# Mutating a minibinder against VasD

The target was the putative type VI secretion protein VasD from Vibrionaceae.

Target sequence: MKKLFLLITIFFLNACSSVPDPTYVALTLNASANLNPDHVDRPSPLVIRVIEISSITSFENAEFFDLYNNAQSTLGADFIAEEEMILRPGDRKTIKLQLDAKGQYLAIIGAYQHIENAKWHYIYTVEQEEAQKIELIATDNAIVKLERVKKKSSSLKNSTRI

Starting binder sequence: DDVPESELSPLQQRRRRLRRTRAELLAADEAAIAAGETPRPNRVAGKSKRDVTYRGYGSNSESADADGDELFREMRRQ

The predicted pose of the binder on its target:
Amino acid sequence: MKKLFLLITIFFLNACSSVPDPTYVALTLNASANLNPDHVDRPSPLVIRVIEISSITSFENAEFFDLYNNAQSTLGADFIAEEEMILRPGDRKTIKLQLDAKGQYLAIIGAYQHIENAKWHYIYTVEQEEAQKIELIATDNAIVKLERVKKKSSSLKNSTRI
Amino acid sequence: DDVPESELSPLQQRRRRLRRTRAELLAADEAAIAAGETPRPNRVAGKSKRDVTYRGYGSNSESADADGDELFREMRRQ
């Protein structure tokens, strides 16, 4: 009688793992030496906002200053959370985020001095229930994915025998 | 700085707020470094329950870029 109840209990313990895995993102932001030049072309610090959103619909229609000044009201139901940081020229910083279950995107925006000519945002699509990494670089006028050049031998021998 | 915000154009107001934010964030970073601490991101808004950590300067003074990649490899592996 107690042995049968114990066996049933063990069976349930083996089958009880149904909790979704957390979603983790490690975001590394690199800043170029010529980051965010001022009116005399001197590099300057850049304010970064990292915005967790559930959909990009509202974000796609938003102007920079609406997002920067009031992301929560601008994005409405799409908004989840927002962090801010500063990058100096030559900086490399990593922020580790645990996202909400509804967090499908990270929007990274920078308050560039020459905002009208800047690619001031980057949208990262999140993989749910996984740990993932993204590495970006903020340049003089853009936030883009950092592509590491492979120094492998790129053979240009297409087929010289044919 | 001494001019009331109501006397500024909308563009001037936005620029003043941005300058103040930059100065505050820079001062916070410098204060953390002076205290021997790792600078941290500032939470602007969002749900109260979040795990946000800034892995720039580990407790053992390791390089932030190398350590960040190594730490997250473990999380993905299993």

Every structure and binding effect described here was predicted by computation, not measured.

1. The first variant made Arg22→Ile/Thr53→Asn in the starting binder, the initial reference. Arg22, in the first helix, lay against target Val47, while loop residue Thr53 shared a backbone hydrogen bond with target Lys96. Predicted affinity was much lower. No reliable binding mode emerged, and the two mutations' effects could not be separated.

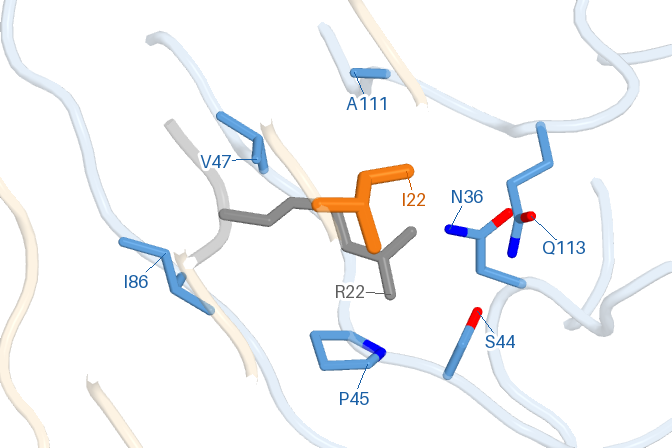
Arg22→Ile near target Pro45, Val47 and Ile86, with the old side chain gray, the new one orange and target residues blue. The close-ups each come from a single predicted structure, whose polar contacts are dashed; a bond that most other predictions lack is treated as absent in the text.

2. Pro41→Leu/Gly56→Ala altered two binder loop positions. Pro41 had touched target Ile95, whereas Gly56 had no lasting partner. The variant ranked lower, and its placement was uncertain. Proline restricts a backbone and glycine frees it, so either replacement may have disturbed the loop geometry.

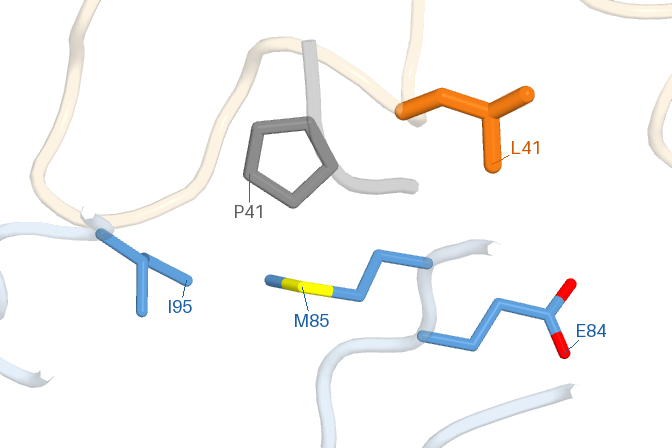
Pro41→Leu, overlaid on the reference pose, near target Glu84, Met85 and Ile95.

3. Leu26→Ala/Asp29→Asn changed the first helix, where Leu26 met target Pro45, Ile86 and Arg88, and Asp29 formed a salt bridge with target Lys93. The pair was predicted to weaken binding greatly. No convincing complex formed, plausibly because nonpolar surface and a complementary charge were removed together.

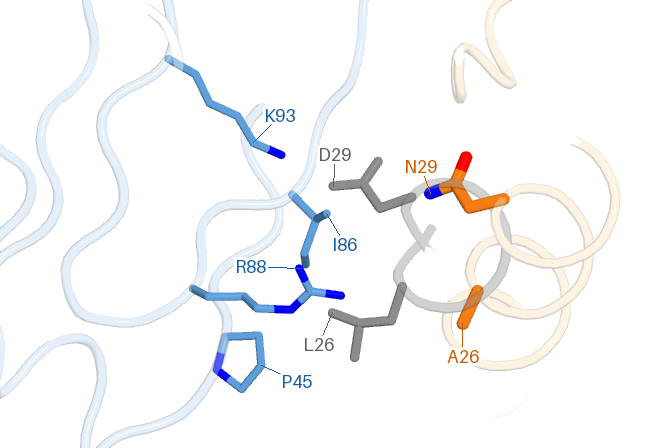
Leu26→Ala/Asp29→Asn, overlaid on the reference pose, with target Pro45, Ile86, Arg88 and Lys93.

4. Val44→Ala shortened a binder strand residue that rested against target Arg49, Glu82 and Glu84 and paired with the Glu82 backbone. The modelled interface deteriorated sharply, leaving no dependable pose. Alanine can make the same backbone bond, so valine's bulk and preference for strands probably mattered.

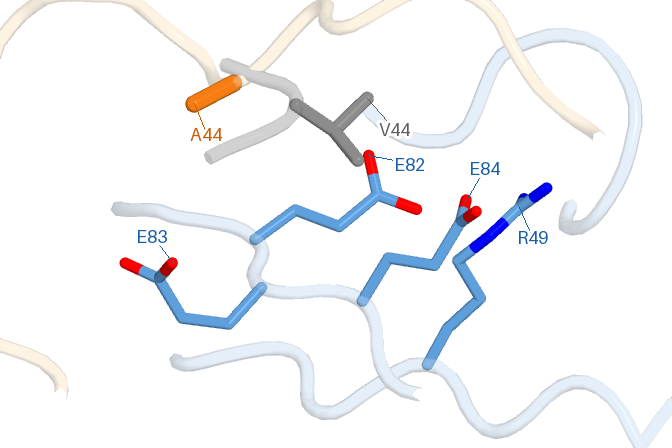
Val44→Ala beside target Arg49, Glu82 and Glu84.

5. Leu25→Met/Leu26→Phe replaced neighbouring helix residues, the first touching target Val47, Glu84 and Ile86, the second target Pro45, Ile86 and Arg88. This variant ranked far lower and could not be placed reliably. Both replacements were hydrophobic, suggesting that shape also mattered at one or both positions.

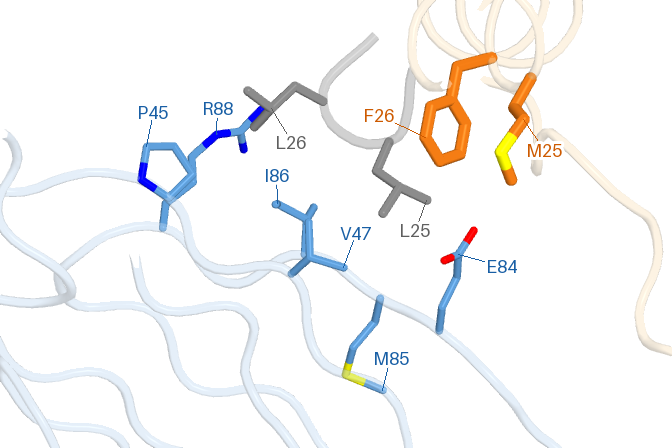
Leu25→Met/Leu26→Phe, overlaid on the reference pose, near target Val47, Ile86 and Arg88.

6. Arg22→Ile/Thr53→Asp revisited the binder residues that contacted target Val47 and the Lys96 backbone. Predicted affinity was lower, and the binding mode was unresolved. The loss was smaller than with Asn53, perhaps because aspartate better suited the positive charge of target Lys96.

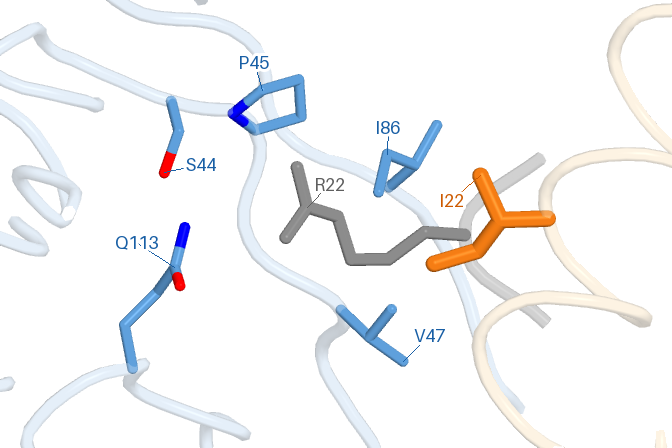
Arg22→Ile, overlaid on the reference pose, near target Pro45, Val47 and Ile86.

7. In Arg22→Thr/Arg55→Ser, the helix arginine touching target Val47 changed alongside a loop arginine that bonded to the target's Thr94 backbone and sat near its Lys96. The ranking was about level, so the reference stayed. Thr22 only grazed target Pro45, Val47 and Ile86, and Ser55 brushed target Arg92 and Lys93. Less repulsion from Lys96 may have offset the looser contacts.

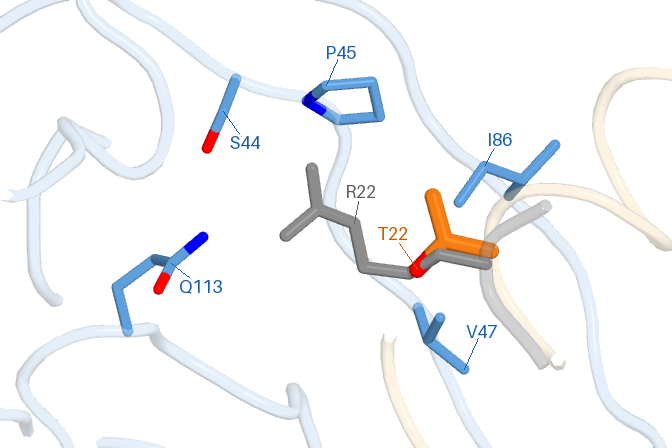
Arg22→Thr with target Pro45, Val47 and Ile86.

8. Thr21→Arg/Leu71→Trp put one mutation in each helix. Thr21 had scarcely reached target Tyr68 and Glu84, and Leu71 had no consistent contact. The modelled interface improved, and this variant became the reference. Arg21 formed a salt bridge with target Glu84, while Trp71 lay against target Tyr24, Ala26 and Lys96. Either larger side chain could have helped by spanning a gap. Elsewhere, binder Arg15 gained a hydrogen bond to the target's Gln113 backbone, while binder Leu26 and Glu30 lost contacts with target Ile86 and Arg88, respectively.

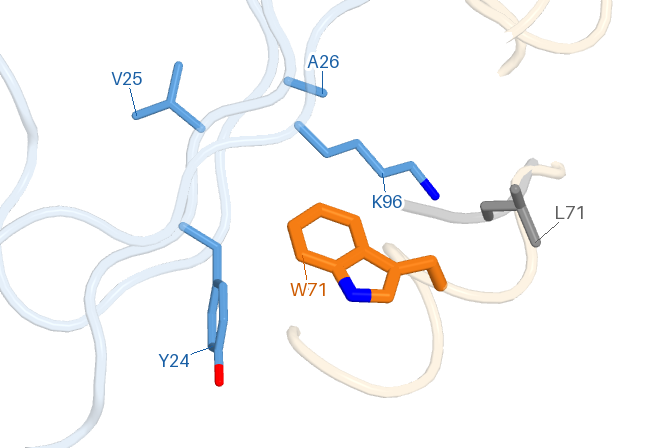
Leu71→Trp beside target Tyr24, Ala26 and Lys96.

9. Val44→Asn/Asp65→Trp replaced the strand valine lying on target Arg49, Glu82 and Glu84, and a second-helix aspartate salt-bridged to target Arg92. Predicted affinity fell steeply, with no trustworthy pose. Losing valine fitted the earlier alanine result, although the missing charge or bulky tryptophan could also have contributed.

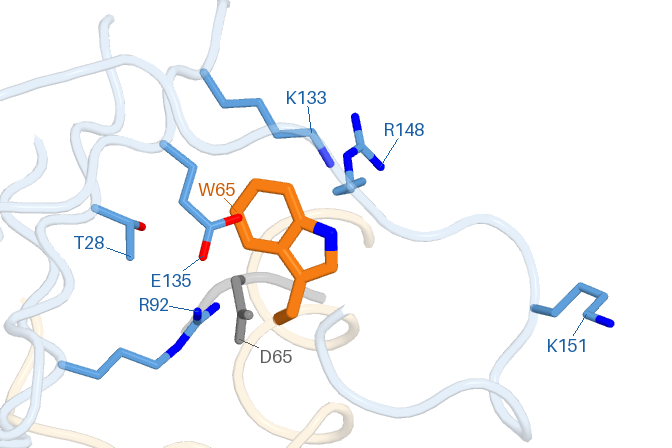
Asp65→Trp near target Arg92, Lys133 and Glu135.

10. Leu25→Val trimmed the helix residue that contacted target Val47, Glu84 and Ile86. Predicted binding was essentially unchanged, and the mutation was not kept. Valine lost Val47 but held the other two, while binder Leu18 and Arg22 picked up target Phe64 and Gln113, respectively. A smaller branched side chain apparently sufficed.

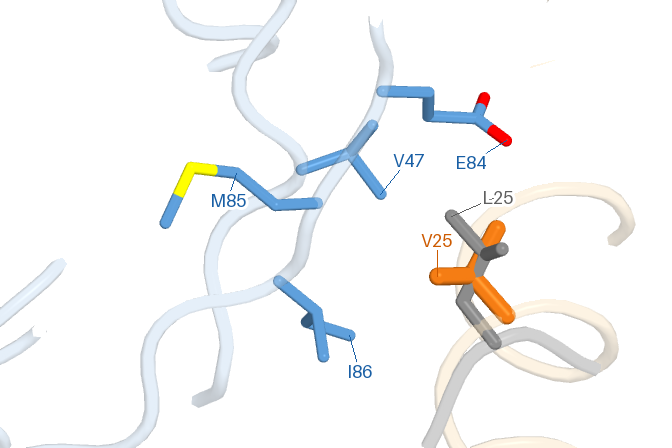
Leu25→Val with target Val47, Glu84 and Ile86.

11. Leu25→Ala cut the same leucine, with its contacts to target Val47, Glu84 and Ile86, down to a methyl group. The variant ranked far below the reference and lacked a well-defined pose. Unlike valine, alanine was probably too small to cover this largely nonpolar patch.

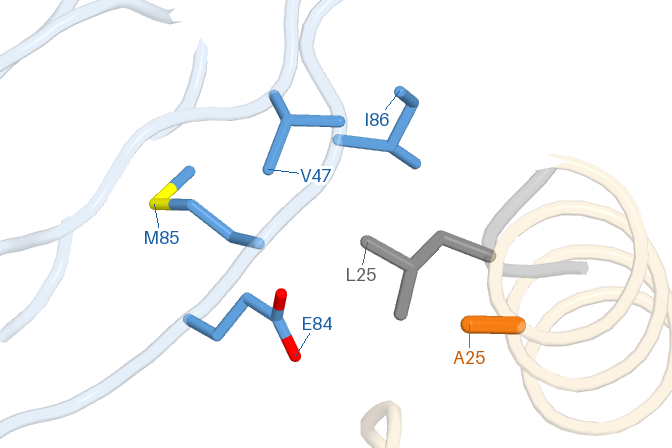
Leu25→Ala, overlaid on the reference pose, with target Val47, Glu84 and Ile86.

12. Asn42→Ile/Glu62→Ala changed a strand residue paired with the backbone of target Glu84 and a second-helix residue without a regular partner. Predicted affinity held about steady, and neither mutation was carried forward. Ile42 kept the backbone bond, which likely explained the tolerance, and Ala62 remained unengaged.

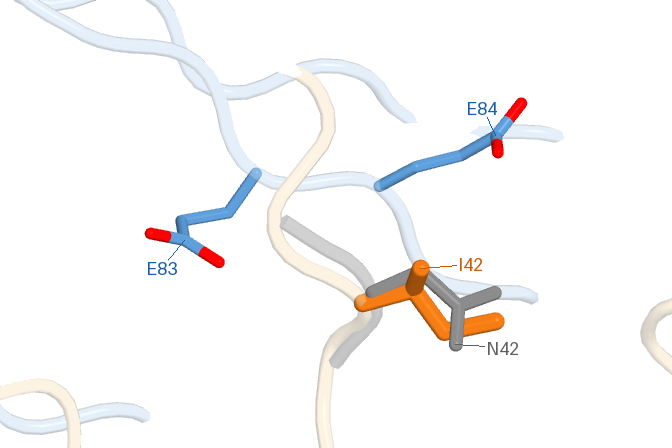
Asn42→Ile beside target Glu83 and Glu84.

13. Next came Asp29→Glu/Asn42→Asp. Binder Asp29 had touched target Ile86 and paired with target Lys93, while Asn42 bonded to the target's Glu84 backbone. The ranking hardly moved, leaving the reference in place. The longer Glu29 added a salt bridge to target Arg88, but Asp42 put negative charge beside Glu84, and binder Arg15 lost its bond to target Gln113. Gains and losses may have cancelled.

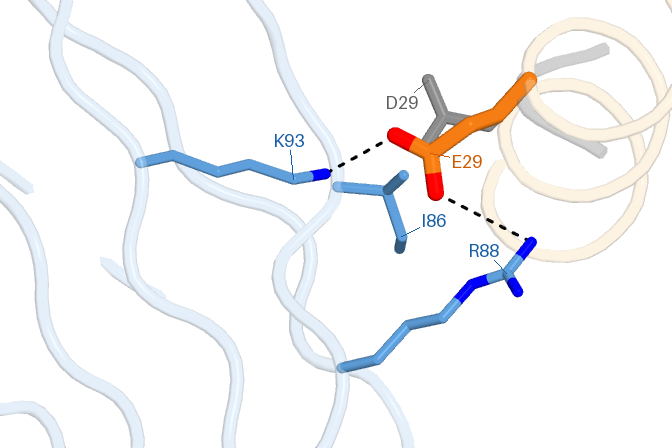
Asp29→Glu with target Ile86, Arg88 and Lys93.

14. Arg21→Met exchanged the helix arginine salt-bridged to target Glu84 for a long, neutral side chain. This was predicted to weaken binding severely, and no reliable arrangement was found. Charge therefore seemed valuable here. However, the starting binder had docked with threonine at this position, so the lost bridge may not be the whole explanation.

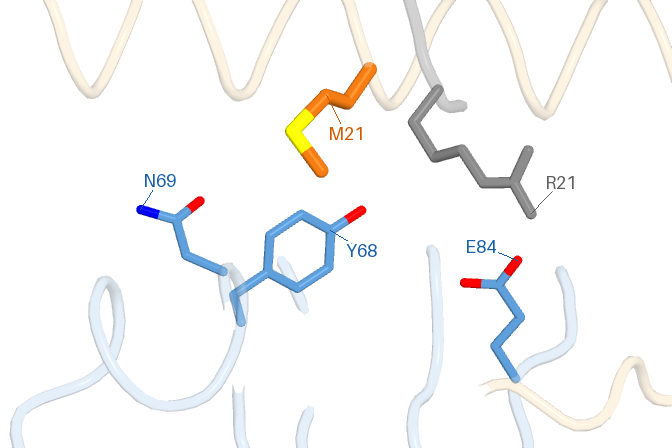
Arg21→Met near target Tyr68, Asn69 and Glu84.

15. Leu11→Ile moved the branch point of a first-helix side chain that touched target Phe65. The variant ranked alongside the reference and was not retained. Ile11 made no persistent contact, suggesting that the leucine had contributed little, although small gains elsewhere could have compensated.

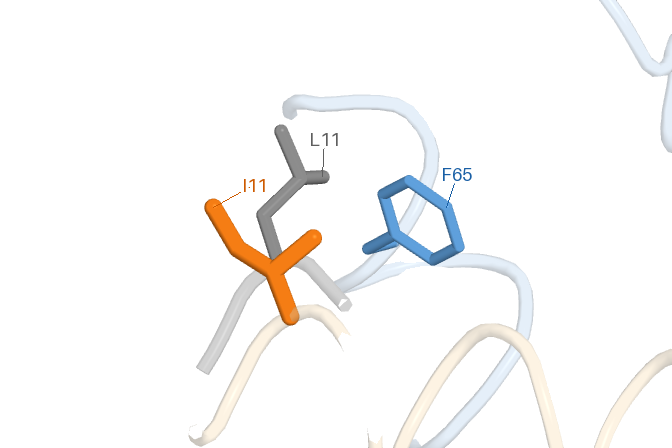
Leu11→Ile near target Phe65.

16. Arg14→Tyr, one helical turn along, replaced another residue resting on target Phe65. Predicted affinity was higher, making this the new reference. Tyr14 nestled among target Phe64, Phe65, Tyr68, Ala111 and Ile115 and hydrogen-bonded to the backbone of target Ala111 and Tyr112. Its ring probably suited this aromatic pocket better than a charged group, with the hydroxyl satisfying backbone polar atoms. Some contacts elsewhere lapsed, including that of binder Leu18 with target Tyr68.

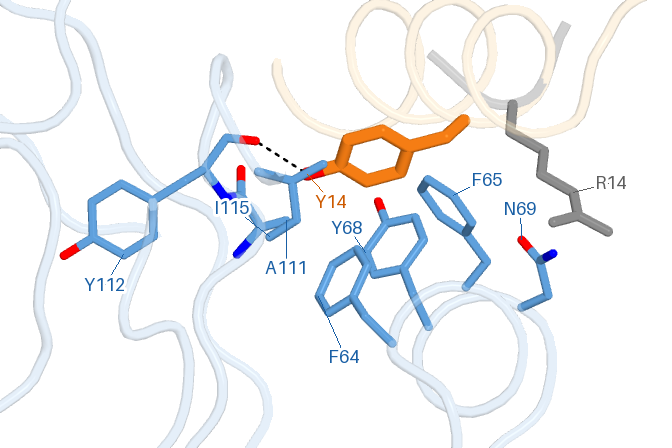
Arg14→Tyr among target Phe64, Phe65, Tyr68, Ala111, Tyr112 and Ile115.

17. Arg55→Ser/Gly68→Val changed a loop arginine that now only skimmed target Thr94 and Lys96, and a second-helix glycine with no stable contact. The pair was predicted to strengthen binding, and both were kept. Ser55 lay against both target residues and bonded to the Thr94 backbone, binder Thr53 regained its backbone bond with Lys96, and Val68 reached target Ala26. Reduced repulsion, added nonpolar contact or both could account for the gain.

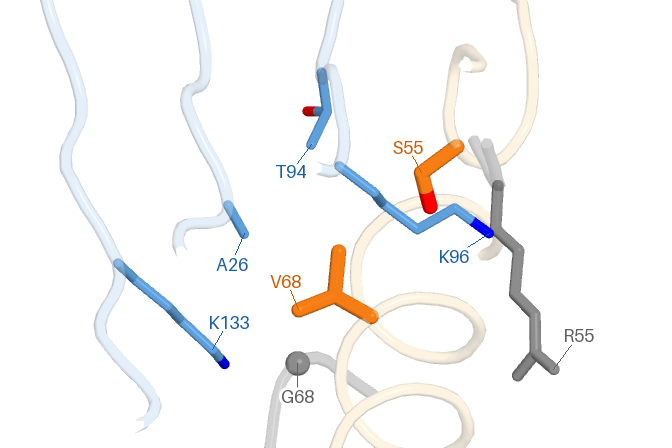
Arg55→Ser/Gly68→Val with target Ala26, Thr94, Lys96 and Lys133.

Variant 17 was the best overall and ranked far above the start, carrying Arg14→Tyr/Thr21→Arg/Arg55→Ser/Gly68→Val/Leu71→Trp in a confidently modelled interface.

Final sequence: DDVPESELSPLQQYRRRLRRRRAELLAADEAAIAAGETPRPNRVAGKSKRDVTYSGYGSNSESADADVDEWFREMRRQ

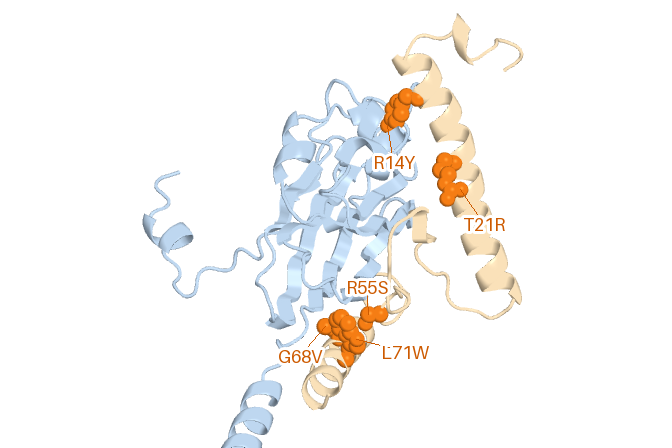
The final complex, with VasD pale blue, the binder pale orange and side chains that differ from the start as orange spheres.

Along the binder's first helix, the predictions favored tyrosine at 14 for the pocket around target Phe64, Phe65 and Tyr68, arginine at 21 opposite target Glu84, and leucine or valine at 25 against target Ile86. They also supported keeping Leu26 and an acidic residue at 29, though neither position was tested alone.

In the binder's strand, they favored Val44 and backbone pairing with target Glu82 and Glu84, while position 42 tolerated varied side chains. Further along, the preferred binder had a small, neutral Ser55 beside target Lys96, and hydrophobic Val68 and Trp71 facing target Ala26 and Tyr24, each supported only by paired mutations.

The clearest changes to avoid were alanine at binder position 25 or 44 and methionine at 21. Pairs containing Ile22, Met25 with Phe26, Leu41, or Asn44 with Trp65 also lowered predicted affinity, although no single mutation in them could be blamed.